# Side-chain recognition between a minibinder and pea ribosomal protein eL14

The target is large ribosomal subunit protein eL14 from Pisum sativum.

Target sequence: MPFKRFVEIGRVALINYGKDYGRLVVIVDVIDQTRALVDAPDMERSPINFKRLSLTDLKIDIKRVPKKKDLIKALEAADVKNKWAKSSWGRKLIVKKTRAALNDFDRFKIMLAKIKRAAGVRQELAKLKKTAA

Starting binder sequence: PPKKKRVYIFMIYDPDSGVIYQIDIDDAYDFEEALEEFKEEFDVISLESEEEEEGGYLRTFYDLSIRNKRTGKYSIAAASEIEELD

Predicted structure:
């Protein structure tokens, strides 16, 4: 049997469907056998079906249905954003979301930055070859 | 096989404890294989699916009526595919 993650108050989950795809939310209440109440700093608290959530290993210490300010404080205290960004899945989703949000001009600017970085690496390699000779 | 493995999640209601939990099945190439692993512990009484498109990407969600083979108790589950980098 694979590793189990439980739906519980304070569980950090990922929305895996819809326009909020890839957003982290916190389970603040369990409504029924199929739905949770979720919240995050930059959204309105709302119900969601469990099938639209993927549970993370992250949990925060909150009471059921906390005030928004208390939720934000608990998220900051647990350092959820940094822990998620360091995780394998968090890194993959951050890259995917960034690419999806870019317009054509932003994608062009990123391409130029990659070219400049590669040129800098080539210069350093040339310096190393020269000193190794 | 040359196919890409996928991750399927199952959200399961346990009627004894009243708890909802998630398991991941990450060694399957399609839902049918993941479901066969799930069936080691649960009988699937009914299965319904719905497809939804997001940004040109098709996603399938599953609603299951199940029976725990060990306890004989009836319950519900939901499943979906999670995108994974190969």
């Amino acid at each position: 049997m694979p590793f189990k993650r439980f739906v519980e108050i304070g569980r950090v989950a990922l929305i895996n469907y819809g326009k909020d795809y890839g957003r982290l939310v916190v389970i603040v209440d369990v409504i029924d056998q199929t739905r949770a109440l979720v919240d995050a700093p930059d959204m309105e608290r709302s119900p969601i079906n469990f099938k639209r959530l993927s549970l993370t290993d992250l949990k925060i210490d909150i009471k059921r249905v906390p005030k928004k300010k208390d939720l934000i404080k608990a998220l900051e205290a647990a350092d959820v954003k940094n822990k998620w960004a360091k995780s394998s899945w968090g890194r993959k989703l951050i890259v995917k979301k960034t690419r999806a949000a870019l317009n054509d001009f932003d994608r062009f600017k990123i391409m130029l930055a990659k070219i400049k970085r590669a040129a800098g690496v080539r210069q350093e390699l040339a310096k190393l070859k020269k000193t190794a000779a | 096989p040359p196919k890409k493995k996928r991750v399927y999640i199952f959200m399961i209601y346990d009627p004894d404890s009243g708890v909802i939990y998630q398991i991941d099945i990450d060694d399957a190439y399609d839902f049918e294989e993941a479901l066969e692993e799930f069936k080691e512990e649960f009988d699937v009484i009914s299965l319904e699916s719905e497809e939804e498109e997001e940004g040109g990407y098709l996603r399938t969600f599953y609603d299951l009526s199940i029976r725990n083979k060990r306890t004989g108790k009836y319950s519900i589950a939901a499943a979906s595919e999670i995108e994974e980098l190969d």

All structures and outcomes here are computed, with each verdict resting on a predicted interface and none on an assay.

## Acidic side chains facing the target

Round 1 makes the substitution E50S in binder strand 3, where the glutamate forms salt bridges with target K51 and R52. In essence, E50S moves predicted binding nowhere, and the starting design remains the baseline. The serine has no lasting contact, which suggests that these salt bridges contribute little overall.

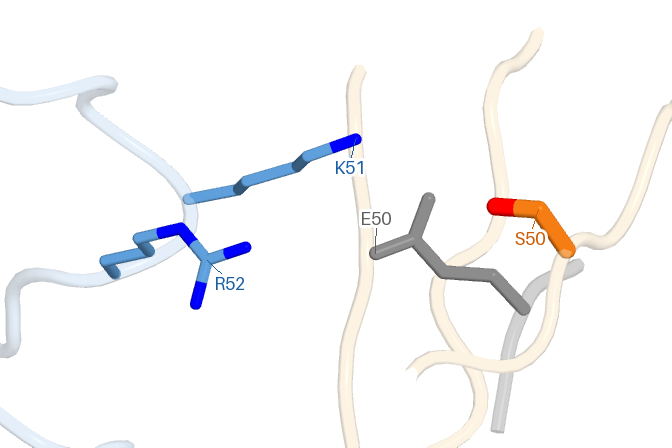
E50S beside target K51 and R52, with the old side chain gray, the new one orange and target residues blue. In every panel, a dashed line is a polar contact in that particular model; the text follows the consensus of the predictions, so the two can differ.

Round 2 tries E41D in helix 1, shortening a glutamate that only grazes target M1. Against the baseline, E41D is predicted to leave binding about the same, and it is not kept. The aspartate has no stable partner, and there was probably little to lose.

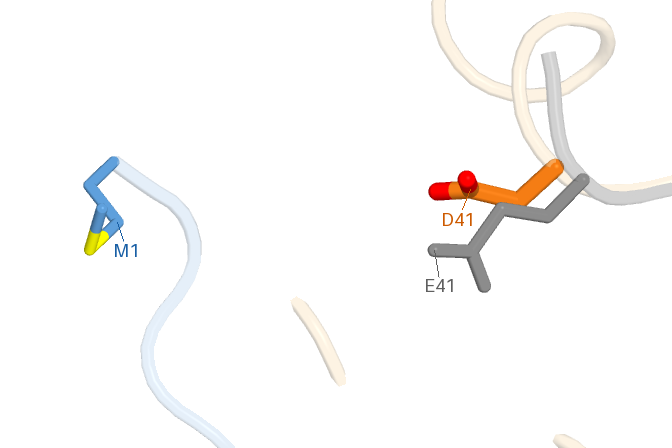
E41D beside target M1.

## The hydrophobic face of strands 1 and 2

Round 3 combines Y13Q, I20L and I23K. Binder Y13 rests on target Q33, and I23 on target P2 and K4. Binder I20 pairs its backbone with target V7 and nestles against V7, Q33 and F50. The computed result is far weaker binding, so the baseline stands. L20 keeps the backbone pairing but leaves Q33, Q13 only brushes that residue, and K23 disengages. Reduced packing is a likely cause, though no single substitution can be blamed.

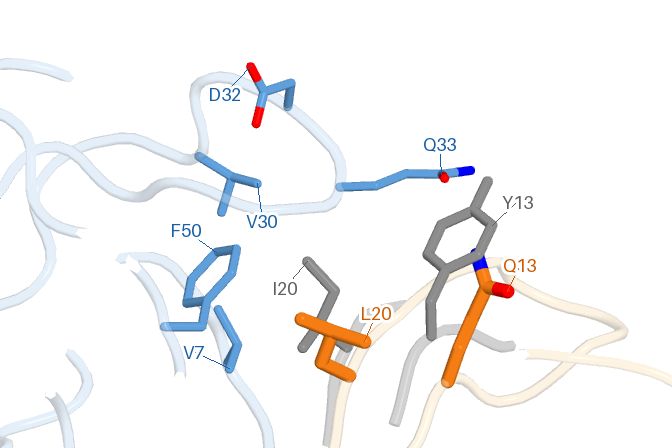
I20L and Y13Q with target V7, V30, D32, Q33 and F50.

Round 4 brings M11L, E54D and I82E. Binder M11 lies against target F50 and L55, E54 touches and hydrogen-bonds to target G18, and I82 meets target W89. The variant's modelled grip is far looser than before, and it is dropped. The new residues keep the same partners, so the contacts explain little. Leucine may fit less well than flexible methionine, and a charge against tryptophan may be costly.

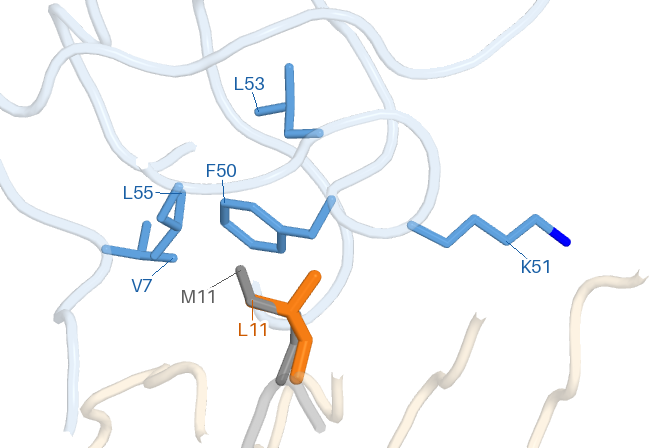
M11L among target V7, F50, K51, L53 and L55.

## The target's Y17 loop and the binder's periphery

Round 5 tests Y57M in strand 4, where the tyrosine has no persistent target contact. Y57M nudges predicted binding slightly upward and enters the baseline. M57 lies against target Y17 and Y21 and makes a backbone hydrogen bond to Y17, as binder E52 and E54 now do too. The flexible side chain may help this region settle against the target loop.

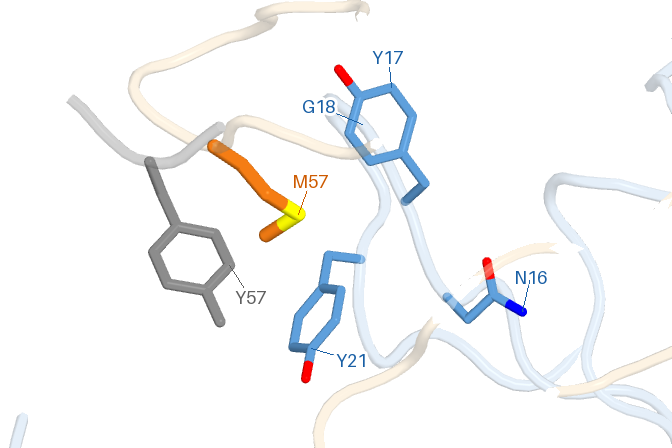
Y57M near target N16, Y17, G18 and Y21, with the old binder laid onto the new pose.

Round 6 places A28V in a binder loop that does not engage the target. Compared with the baseline, the variant is expected to bind about equally well, and alanine stays. Valine finds no partner either, and the contacts that change elsewhere bring no evident net benefit.

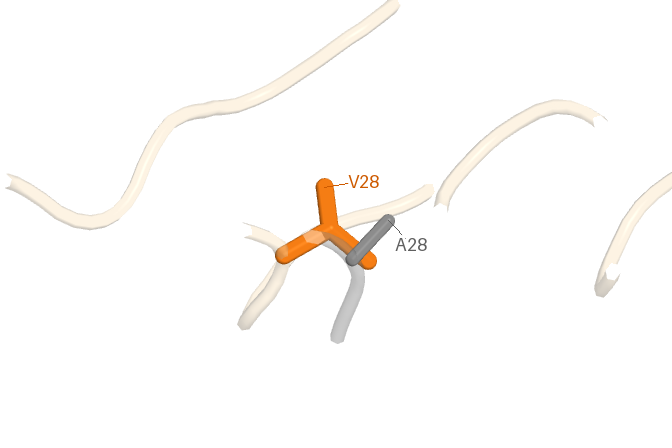
A28V, with no target residue close enough to be drawn.

Round 7 joins M57Y, F61W and I76T. Binder M57 contacts target Y17 and Y21, F61 leans on target Y17 and K51, and I76 skims target Q33. The calculation gives slightly weaker binding, and the set is discarded. The restored tyrosine now reaches target Y17, G18 and K19, so methionine is not essential for meeting this loop. W61 lies on K51 and R52 but leaves Y17, while T76 is free. Losing that aromatic pairing may contribute.

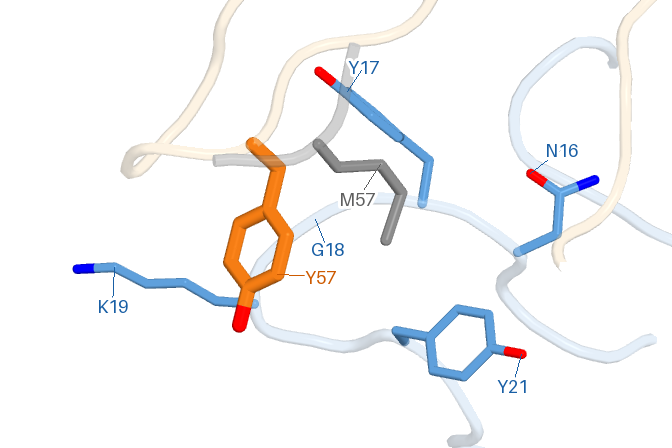
M57Y with target N16, Y17, G18, K19 and Y21.

Round 8 introduces E52Y, R59Y and F61M, all at positions touching target Y17. Binder E52 also forms salt bridges with target K51 and R52, R59 hydrogen-bonds to target N16, and F61 touches K51. The predicted hold is slightly looser than before, leaving the baseline in place. All the replacements still meet Y17, and M61 spans K51 and R52. The salt bridges from 52 and hydrogen bonds from 59 vanish, which may outweigh the new packing.

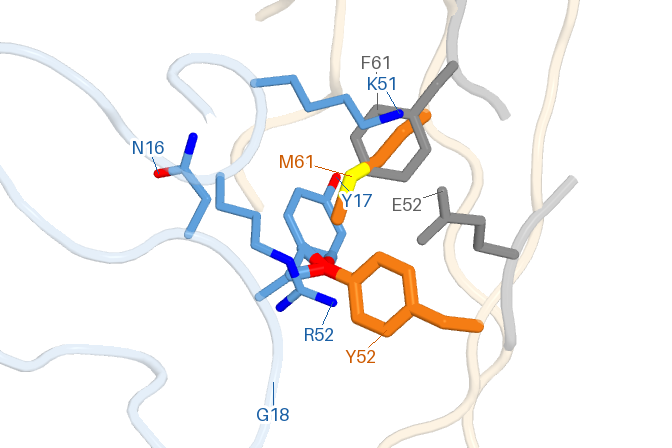
E52Y and F61M with target N16, Y17, G18, K51 and R52.

Round 9 applies E41V, R59Y and S80D. Binder E41 and S80 lightly touch target M1 and K51, respectively, while R59 engages target N16 and Y17. Together they push predicted binding far downward, and none is kept. V41 rests on M1, Y59 lies on Y17 and bonds to the target G18 backbone, and D80 bonds to N16. These contacts do not explain so large a loss, although stripping water from the aspartate could be expensive.

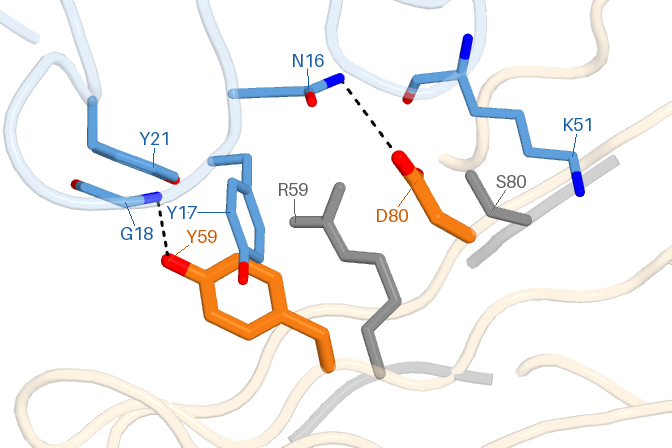
R59Y and S80D with target N16, Y17, G18, Y21 and K51.

## The patch around target F50

Round 10 makes I45L in strand 3, G55A in a loop and A78M in strand 5. None of the old residues holds a steady contact in the baseline. The trio is predicted to make a better binder and is carried forward. A55 meets target G18 and K19, M78 reaches target F50, and L45 stays unengaged. Added packing at 55 and 78 is a plausible reason, but their shares cannot be separated.

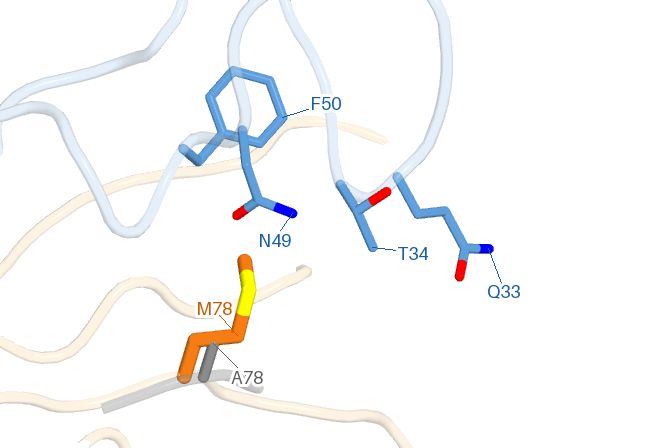
A78M with target Q33, T34, N49 and F50.

Round 11 takes M11L alone, where the methionine now contacts target F50, L53 and L55. Computed binding is weaker, so methionine stays. Leucine retains only F50, and binder M78 loses its own contact with that ring. Since leucine kept both F50 and L55 in round 4, the shared problem may be how its branched shape fits among its neighbours.

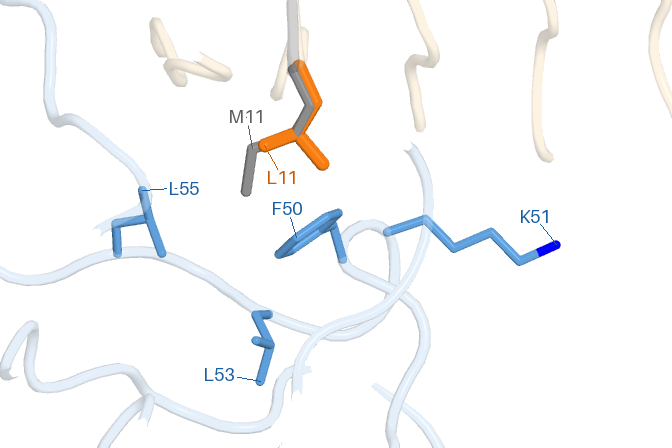
M11L with target F50, K51, L53 and L55.

## Strands 4 and 5 beside target N16, Y17 and Y21

Round 12 groups K3S, R59G and I76L. Binder K3 sits in a loop without a target partner, R59 bonds to target N16 and lies on Y17, and I76 grazes target Q33. The modelled grip is no tighter or looser than before, and the baseline is retained. S3 stays free, L76 remains marginal and G59 hardly reaches Y17. The arginine's hydrogen bonds appear dispensable here, perhaps offset by new contacts from binder D63 and M78 to target K51.

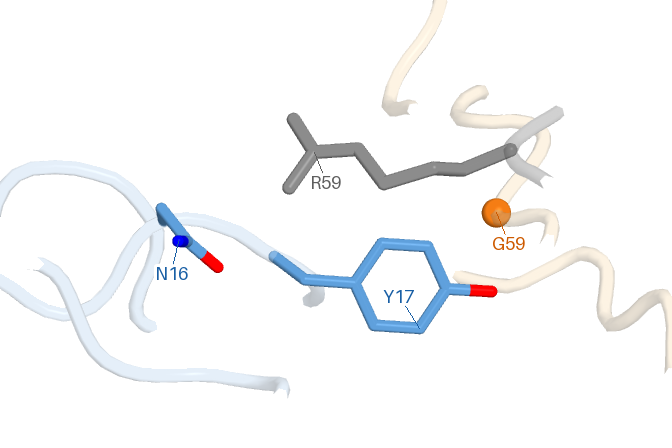
R59G beside target N16 and Y17.

Round 13 tests E83F in strand 5, replacing a glutamate that hydrogen-bonds to target Y21 and forms a salt bridge with target K96. E83F sends predicted binding downward and is set aside. Phenylalanine only brushes target Y21, so it apparently gives up polar interactions for very little packing.

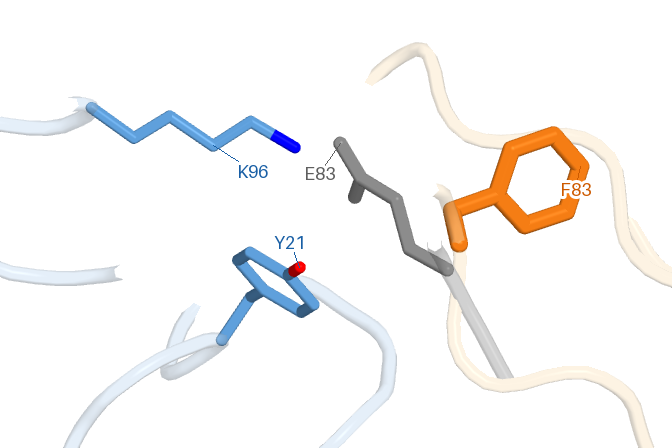
E83F with target Y21 and K96.

Round 14 combines K4E, V19I and R59G. Binder K4 has no regular partner, V19 rests on target F6, and R59 engages target N16 and Y17. Relative to the baseline, the predicted result is a slightly better binder, and all three are adopted. The pose shifts, with E4 free, I19 on F6 and G59 just skimming Y17. R59G also appeared in the neutral round 12, so fuller packing at 19 or added negative charge toward a basic target may matter, but neither is isolated.

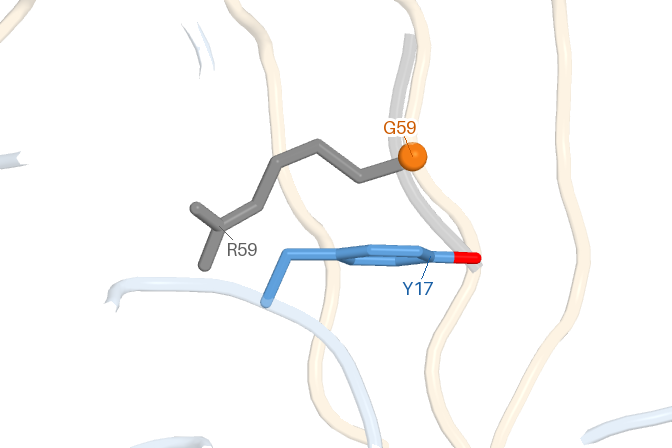
R59G beside target Y17, with the old binder laid onto the new pose.

## The target's N-terminal segment and the interface rim

Round 15 tries Q22E, E54V and G59M. Binder Q22 pairs its backbone with target R5, touches target L55 and hydrogen-bonds to the L55 backbone. Binder E54 engages target Y17 and G18, while G59 grazes Y17. The prediction is far weaker binding, and the baseline holds. No reliable pose emerges, so new contacts cannot be assigned. One possibility is that glutamate, lacking glutamine's side-chain hydrogen-bond donor, suits the L55 backbone poorly, but either other substitution could be responsible.

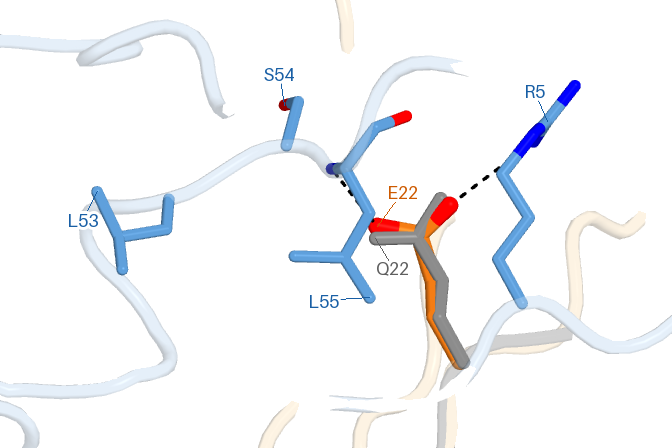
Q22E with target R5, L53, S54 and L55.

Round 16 brings I23V, E37K and S65R. Binder I23 now only skims target F3 and K4, while E37 in helix 1 and S65 in strand 4 lack steady partners. The expected grip is about as tight as before, and the set is not adopted. V23 meets target M1, as does binder E41. The new positive side chains stay unengaged, which may be why they are tolerated.

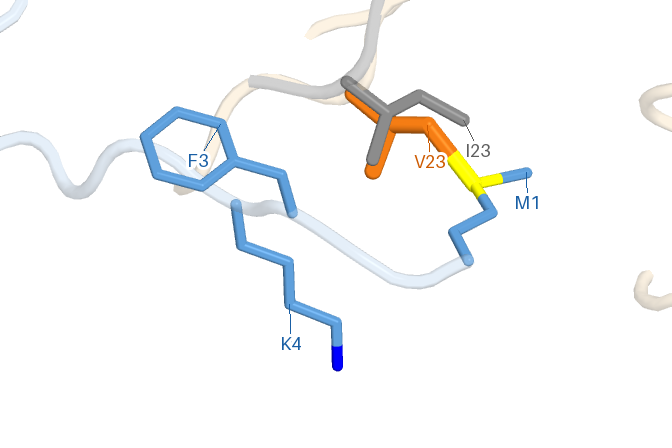
I23V with target M1, F3 and K4.

Round 17 makes Y13H, G56M and E81D. Binder Y13 lies on target Q33, loop residue G56 is free, and E81 brushes target V121. Overall, predicted binding hardly moves, and the baseline is unchanged. H13 still rests on Q33, while M56 and D81 make no lasting contact. A smaller aromatic ring seems adequate at 13.

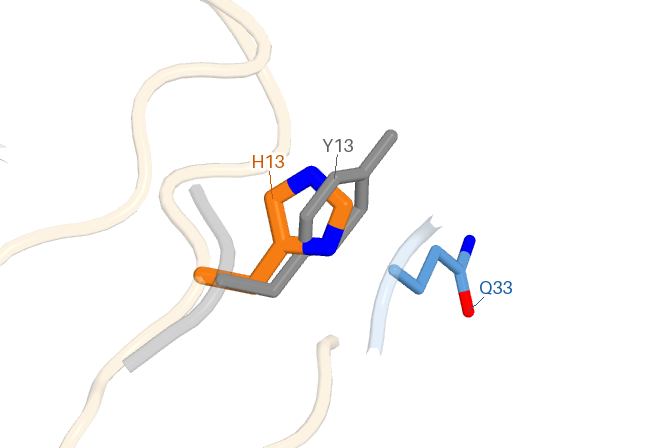
Y13H beside target Q33.

Round 18 introduces I9L, Y21E and E32Y. Binder I9 touches target S54, binder Y21 lies across target K4 and F6, and binder E32 sits against the like-charged target E124. Against the baseline, the predicted outcome is a poorer binder, and it is not kept. In a shifted pose, L9 keeps S54, E21 retains F6 and forms a salt bridge with target K4, and Y32 disengages. Binder M11 also loses target F50. Better charge matching may fail to repay lost packing, though the substitutions are not tested separately.

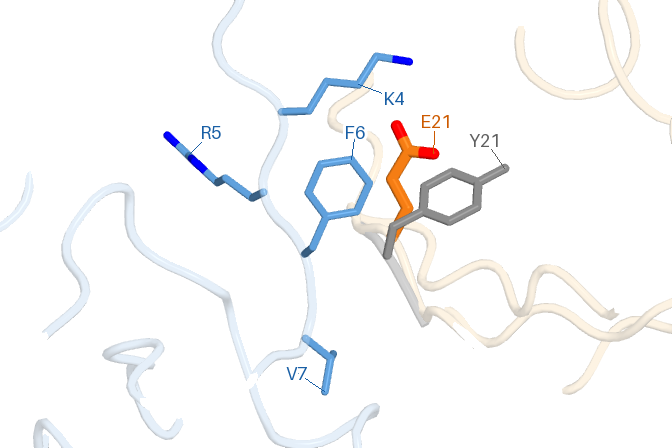
Binder Y21E with target K4, R5, F6 and V7.

## The whole interface

The best design is the baseline from round 14, carrying K4E, V19I, I45L, G55A, Y57M, R59G and A78M. It is predicted to bind far better than the start, with a confidently modelled interface.

Final binder sequence: PPKEKRVYIFMIYDPDSGIIYQIDIDDAYDFEEALEEFKEEFDVLSLESEEEEEAGMLGTFYDLSIRNKRTGKYSIAMASEIEELD

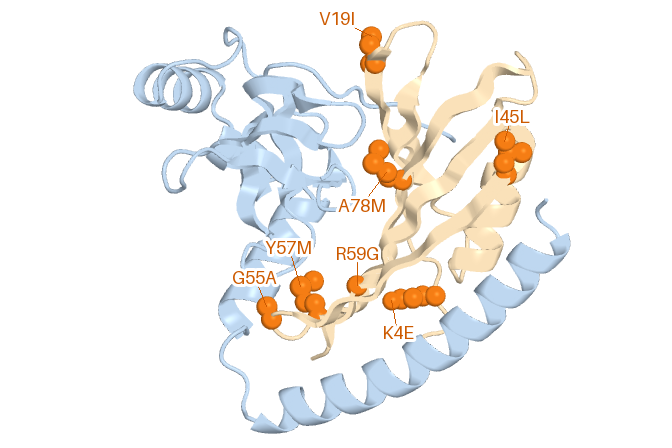
The final complex, with the target pale blue, the binder pale orange and side chains that differ from the start as orange spheres.

The predictions favor a binder strand that pairs with the backbone of target R5 and V7 through Q22 and I20. Beside it, they favor a branched aliphatic residue at 19 and tyrosine at 21 over target F6, with binder D24 opposite R5. Around target F50, the preferred surface is hydrophobic and flexible: methionine over leucine at 11, accompanied by I20 and M78. Either tyrosine or histidine at 13 can cover target Q33.

At the target's Y17 loop, the favored design makes backbone hydrogen bonds from binder positions 52 to 54 and packs with A55, M57 and F61. Its acidic E52, D63 and E84 face target R52, K51 and K96, respectively, whereas the charge at binder 50 appears optional.

The clearest things to avoid, on these predictions, are M11L and E83F, each tested alone. New acidic residues at binder 21, 22, 80 or 82, lysine at 23 and tyrosine at 59 also warrant caution, although the evidence against them comes only from combined substitutions.